Biochemist: The target is a probable glycine cleavage system H protein from Candidatus Methanomassiliicoccus intestinalis: MADGNEVRDDRYYSKTHEWILIEGDTAKIGMTDYAQEQMSELVYAELPAVGKKYQQGDLFGQVESIKTVAAVNCPADCEVMEINSEIMNDPLIINQSPYDKGWFAVVKIDKPDLSNLLNPEEYRKHIGL

The binder is a nanobody, numbered sequentially, that starts as: QVQLVESGGGLVQAGGSLRLSCAASGYTSSIVVFGWFRQAPGKEREGVAAMNVGNGRALYADSVKGRFTISRDKGKNTVYLQMDSLKPEDTATYYCAARVGWEGFLGGLHWGQGTQVTVSS

Predicted complex (target, then binder):
Amino acid sequence: MADGNEVRDDRYYSKTHEWILIEGDTAKIGMTDYAQEQMSELVYAELPAVGKKYQQGDLFGQVESIKTVAAVNCPADCEVMEINSEIMNDPLIINQSPYDKGWFAVVKIDKPDLSNLLNPEEYRKHIGL
Amino acid sequence: QVQLVESGGGLVQAGGSLRLSCAASGYTSSIVVFGWFRQAPGKEREGVAAMNVGNGRALYADSVKGRFTISRDKGKNTVYLQMDSLKPEDTATYYCAARVGWEGFLGGLHWGQGTQVTVSS
Repeated sequence: MADGNEVRDDRYYSKTHEWILIEGDTAKIGMTDYAQEQMSELVYAELPAVGKKYQQGDLFGQVESIKTVAAVNCPADCEVMEINSEIMNDPLIINQSPYDKGWFAVVKIDKPDLSNLLNPEEYRKHIGL
Repeated sequence: QVQLVESGGGLVQAGGSLRLSCAASGYTSSIVVFGWFRQAPGKEREGVAAMNVGNGRALYADSVKGRFTISRDKGKNTVYLQMDSLKPEDTATYYCAARVGWEGFLGGLHWGQGTQVTVSS
């Protein structure tokens, strides 16, 4: 039944396979289990710049596997407060734990626009579950 | 600008070994990944091996795991591909590649000119 396409019920998703976990005026951002499985093992993750502001849809980061490079697009307007140095040192953490240890950044948000994001059930439909 | 020059290709019998070298020069400090690709006539170029510059971790295509090893000599800024137990299927032009990264962006690959590897039966 399950084959690595986990979807968590506590966060929002983009159509381009990013997740955002909102807790008040901050959030964590990462890539989904579906996206990491499509990429296979990652060799490198290039993260956003601390202190930089991004708009929804901006290129937020990129990841590289032996096969290809994929964009990680910013899911909501934000300012980067912290990046996850552990995935810079070991990108396989993203493959192993995309929702927990594999987060990309902690960001500051102000009234994020959720209208272009998917709830967990909409995201399940988006990836064919 | 990054320049890459491959060497070490040639003709080898099946079961033999070759070591490819790639000398990198120019603005190399922003390189985040080194890779080796190959392209056989009539086929698409495919990734063979990649190395994360910061931690030295290597990944390989399934077709070469256990036979090929990517390594790096930091003092000469040279990347190697040791190819053991070569098969006729490994016949291709081999390319060294480098990826530059900066603040959320990965650049396009910088390519060498390629070196031919021919594995005879």

How does it sit?

Structural biologist: Its V32 and V33 rest against the target's Y44. In CDR2, N52 and N55 hydrogen-bond to the backbone of target V43 and N89, and R57 pairs with target D90. In CDR3, R99 pairs with target E64, while residues 102 to 106 run along target E46, L59 and Q62. None of these binders has been made or tested, so structures and binding effects are all predictions.

Biochemist: True or false: S29D+G101P+E103P is predicted to weaken binding.

Structural biologist: True. In CDR3, P103 lacks the backbone NH to donate a hydrogen bond, and both residue 103 and G104 lose their bonds to target E46. P101 only grazes the target, and position 29 stays clear. No single substitution can be blamed.

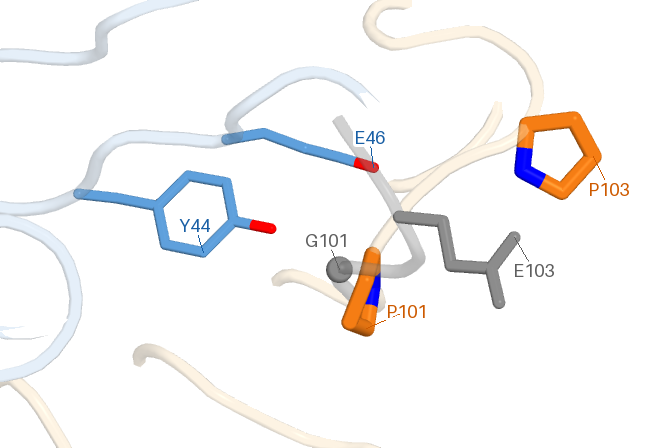
E103P and G101P near target Y44 and E46, with old side chains gray, new ones orange and target residues blue. In every panel, a dashed line is a polar contact in that particular model; a bond that most other predictions lack is treated as absent in the text.

Biochemist: Is complex formation predicted to be favoured or disfavoured by V33R+R57K+L106N?

Structural biologist: Strongly disfavoured, and no reliable pose emerges. Binder V33 and L106 both lay against target Y44, so charged or polar replacements may suit that aromatic surface poorly.

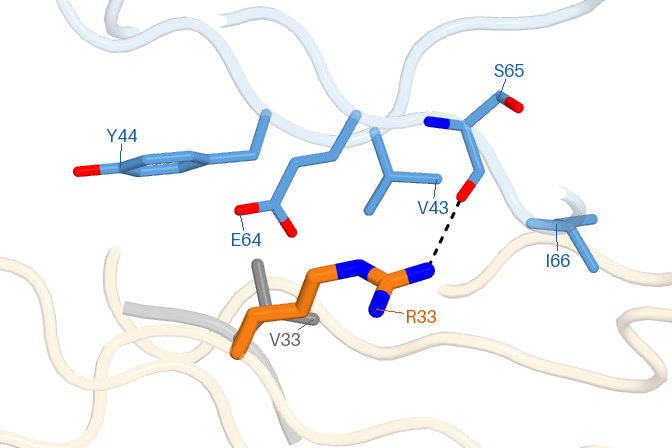
V33R with target V43, Y44, E64 and I66.

Biochemist: True or false: G101R+E103Y+F105I is expected to bind less tightly than the best design so far.

Structural biologist: False; predicted binding is roughly equal. Binder R101 gains a salt bridge to target E46, but the loop loses backbone bonds to E46 and L47, and I105 leaves target L59. These may cancel out, and we keep the starting design.

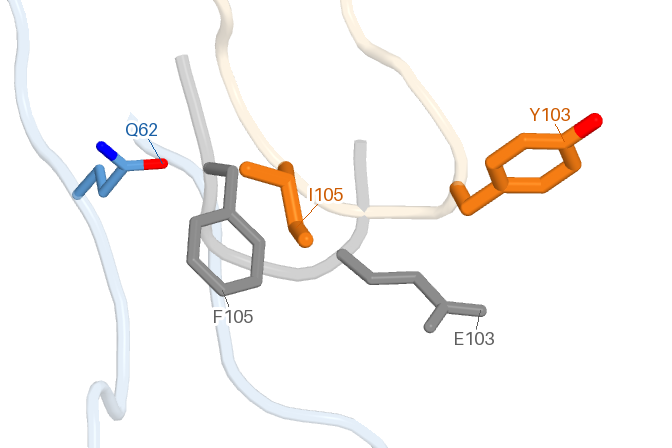
E103Y and F105I near target Q62.

Biochemist: With W102R+L106F+G107S, does the modelled binder become less sticky?

Structural biologist: No, stickier in the model, so all three carry forward. Binder F106 keeps the backbone bond to target Q62 and reaches V69, A70 and A71, while F105 adds contact with target E46 and F60. R102 and S107 contribute little directly. Broader aromatic packing may explain the gain.

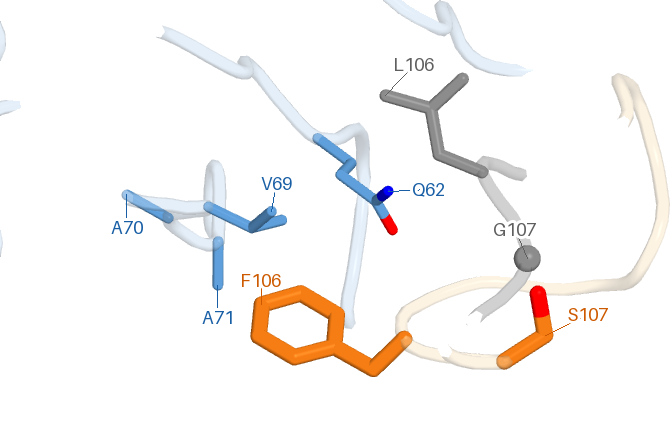
L106F and G107S with target Q62, V69, A70 and A71.

Biochemist: True or false: R57L+F105T+F106S makes it a weaker predicted binder.

Structural biologist: True. Both phenylalanines give way to small polar residues with no stable hold on the target. Binder L57 touches target V43 but cannot replace arginine's salt bridge to D90.

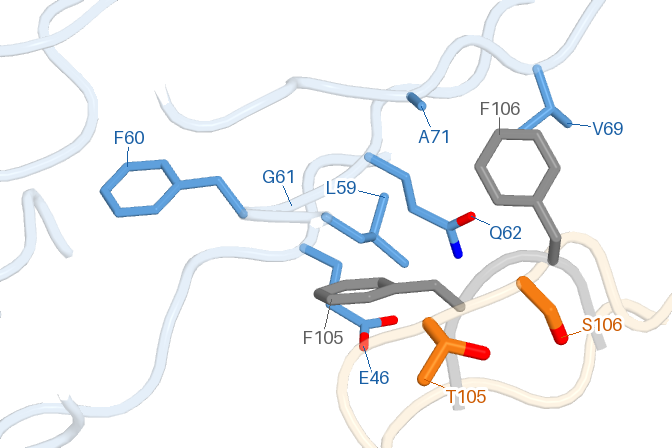
F105T and F106S with target E46, L59, F60, Q62 and V69.

Biochemist: Do the predictions favour or disfavour complex formation with V32N+N52E+L109I?

Structural biologist: They strongly disfavour it, leaving no trustworthy pose. Binder V32 covered target Y44, and N52 bonded to the V43 backbone. Glutamate lacks asparagine's hydrogen-bond donor and brings negative charge to an acidic surface, which may contribute.

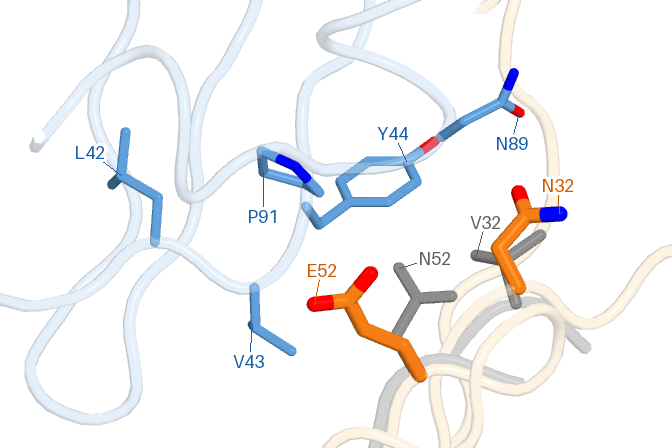
N52E and V32N with target L42, V43, Y44 and N89.

Biochemist: True or false: F105E should bind less tightly than the best design so far.

Structural biologist: True, by prediction. The ring covered target E46 and L59 through Q62, whereas glutamate only brushes E46. Binder F106 also loses its bond to Q62. In this loop arrangement, the ring seems to supply useful packing.

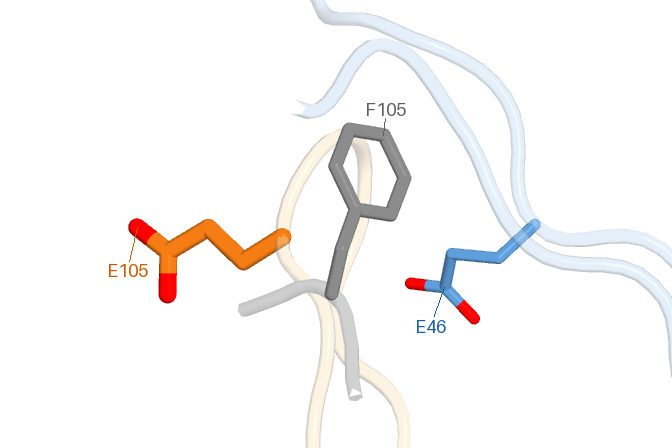
F105E near target E46.

Biochemist: With E103P alone, is the binder predicted to become less sticky?

Structural biologist: No, stickier, and the mutant becomes the best design so far. Binder E103 had already lost its target contacts, and proline makes only light ones, but the loop rearranges. G104 bonds to the backbone of target L47, S107 bonds to Q62, and F106 takes over the patch around target L59 and F60 from F105. Proline's rigidity may favour this shape.

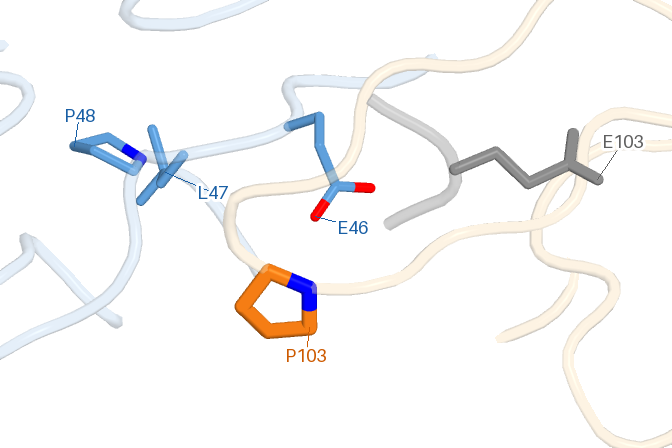
E103P with target E46, L47 and P48.

Biochemist: True or false: R102Q+F106L+S107G weakens computed binding.

Structural biologist: True, and greatly. Binder L106 only skims target L59, where the ring covered a broad patch. Residues 102, 104 and 107 also lose their backbone bonds to the target, suggesting the whole loop loosens.

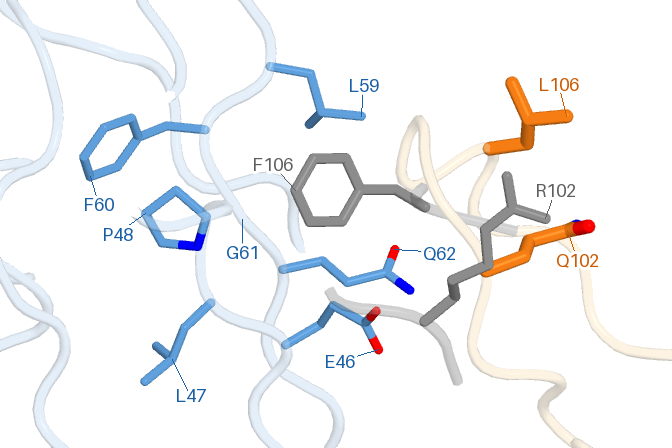
F106L and R102Q with target E46, L47, L59, F60 and Q62.

Biochemist: Is the modelled complex favoured or disfavoured by R57Y+L59Y+R99L?

Structural biologist: Heavily disfavoured. Two salt bridges disappear: binder R57's, by now to target E41, and R99's to E64. Binder Y59 adds contact with target L92 and L99 lies against Y44, but that apparently cannot replace the charge pairing.

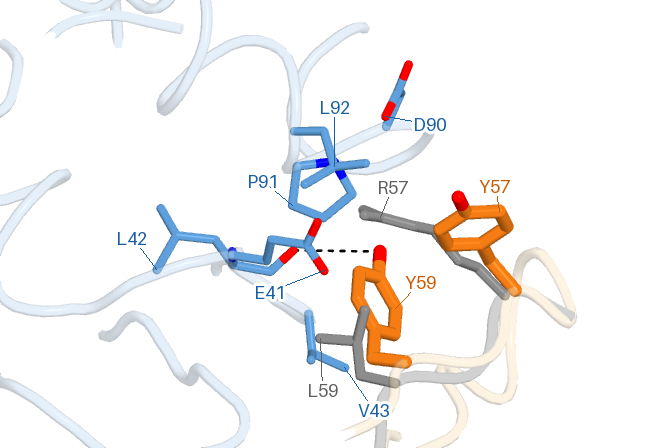
L59Y and R57Y with target E41, V43, D90 and L92.

Biochemist: True or false: L59E+F106Y+S107N is predicted to bind less tightly than the best design so far.

Structural biologist: True, much less tightly. Binder E59 loses target V43 and sits against E41, where like charges could repel. Y106 covers less of phenylalanine's patch, and N107 drops the bond to target Q62.

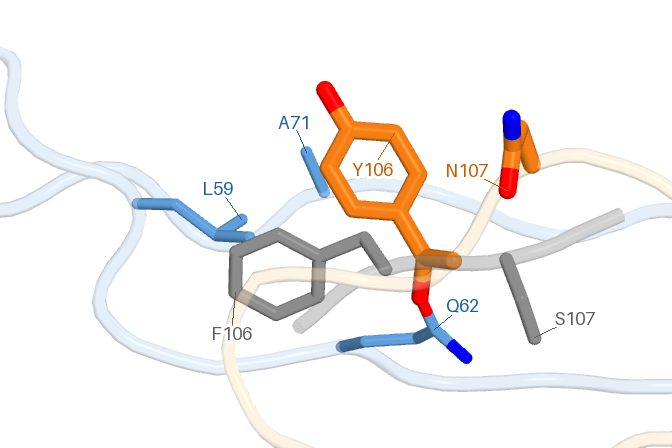
F106Y and S107N with target L59, Q62 and A71.

Biochemist: Would V32F+N52L+R99N leave the binder less sticky in the model?

Structural biologist: Yes, far less, with no dependable pose. Leucine cannot make binder N52's side-chain hydrogen bond, asparagine cannot form R99's salt bridge to target E64, and F32 might crowd target Y44.

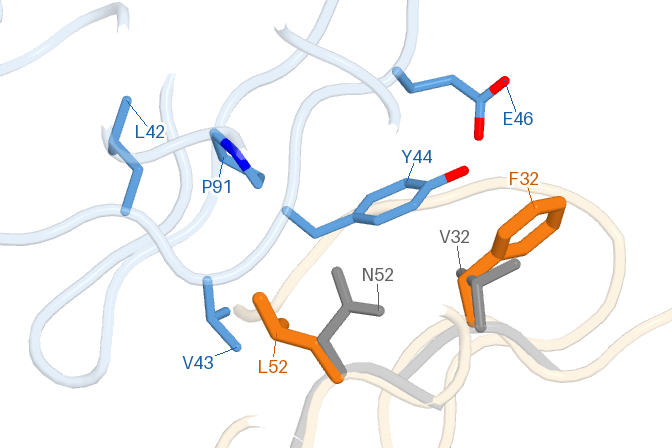
N52L and V32F, overlaid on the earlier pose, with target V43, Y44 and E46.

Biochemist: True or false: N55R+G104H+F106I is expected to weaken binding.

Structural biologist: True, severely, and the binder cannot be placed with confidence. Its N55 and G104 bonded to the backbone of target N89 and L47. Histidine may not tolerate glycine's conformation, and isoleucine lacks F106's flat ring.

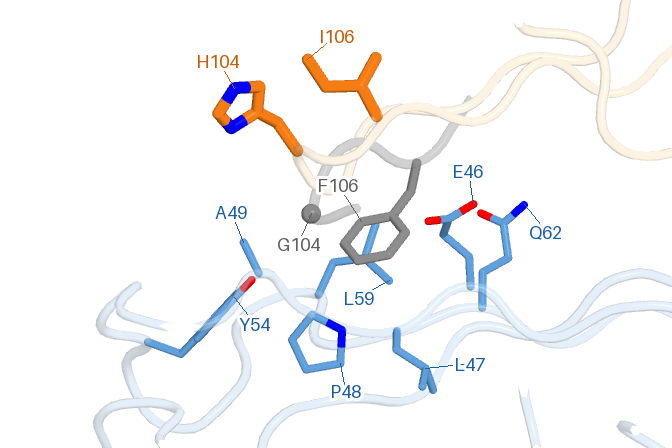
F106I and G104H, overlaid on the earlier pose, with target E46, L47, L59 and Q62.

Biochemist: Is complex formation computed to be favoured or disfavoured by G101L+F105E+G108I?

Structural biologist: Favoured, so all three are kept. None makes substantial target contact, so their own contacts do not explain it. Elsewhere, binder S107 gains hydrogen bonds to target E46 and A50 meets V43, although G104 loses its bond to L47. F105E is probably tolerable now because the ring had already left its patch.

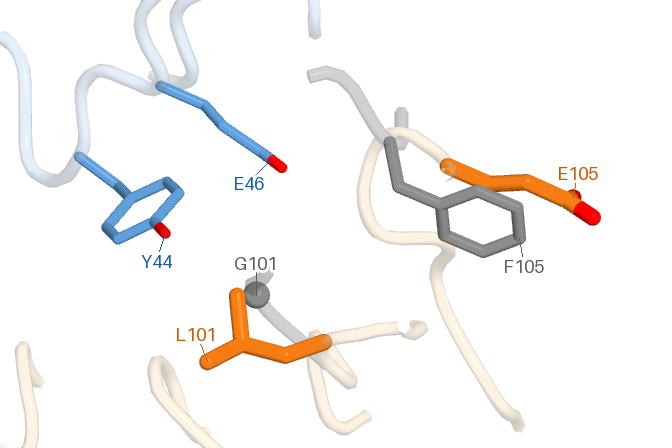
G101L and F105E with target Y44 and E46.

Biochemist: True or false: V32Y+R57I+L101Y should bind less tightly than the best design so far.

Structural biologist: True; predicted binding falls sharply. Binder Y32 still meets target Y44, and Y101 loses only glancing contacts. The clearest loss is R57's salt bridge to target E41 and its contact with L92, though the mutant does not isolate that.

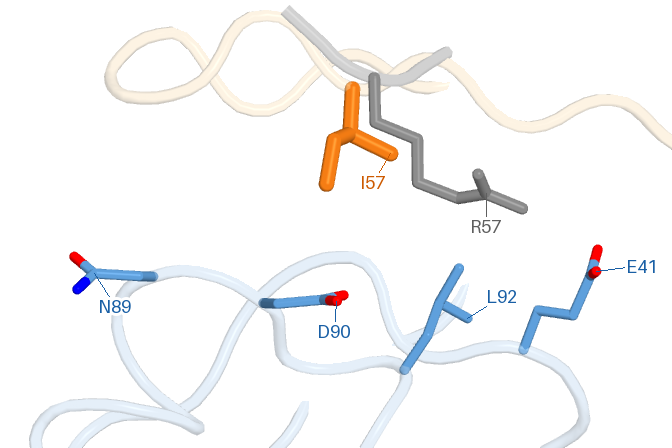
R57I with target E41, N89, D90 and L92.

Biochemist: With S107A, does the predicted stickiness drop?

Structural biologist: Yes. Alanine keeps the backbone bonds to target E46 and Q62 but lacks the hydroxyl that also bonded to both, so that group appears to matter. Binder R99 also loses some contact with target E64.

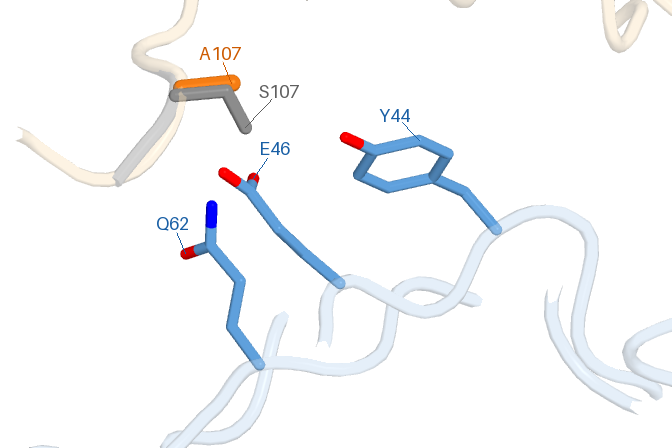
S107A with target Y44, E46 and Q62.

Biochemist: True or false: R57F+L101H+L109N makes the modelled binder weaker.

Structural biologist: True, much weaker. Binder F57 touches target V43 and L92 but forfeits the E41 salt bridge. H101 gains a hydrogen bond to target E46, yet F106 slides off E46, F60 and G61 toward V69, and N109 loses its light contacts.

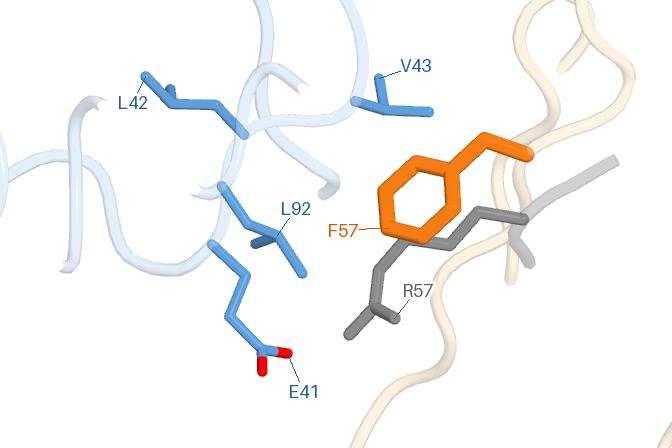
R57F with target E41, V43 and L92.

Biochemist: Which design comes out best overall?

Structural biologist: The one carrying G101L+W102R+E103P+F105E+L106F+G107S+G108I, with a confidently modelled interface and far better predicted binding than the start: QVQLVESGGGLVQAGGSLRLSCAASGYTSSIVVFGWFRQAPGKEREGVAAMNVGNGRALYADSVKGRFTISRDKGKNTVYLQMDSLKPEDTATYYCAARVLRPGEFSILHWGQGTQVTVSS

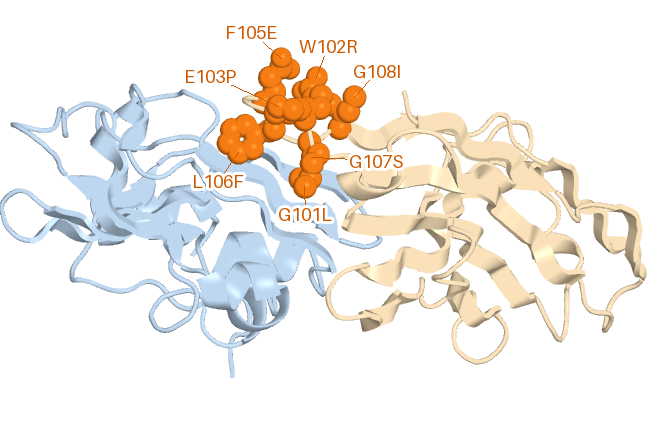
The whole final complex, with the target pale blue, the binder pale orange and side chains that differ from the start as orange spheres.

Biochemist: So what does this target want from a binder?

Structural biologist: The predictions favour arginines at binder 57 and 99, facing target E41 and E64, and compact hydrophobic residues at 32, 33, 50 and 59 around target V43 and Y44. They keep asparagines at 52 and 55 for backbone hydrogen bonds. In CDR3 they favour proline at 103, phenylalanine at 106 against target L59 to G61, and serine at 107 bridging target E46 and Q62. They discourage removing those arginines, asparagines or the F106 ring, though that evidence comes from combined substitutions. Context matters too: E103P and F105E each appear in both a gain and a loss, so judge a substitution against the loop it enters.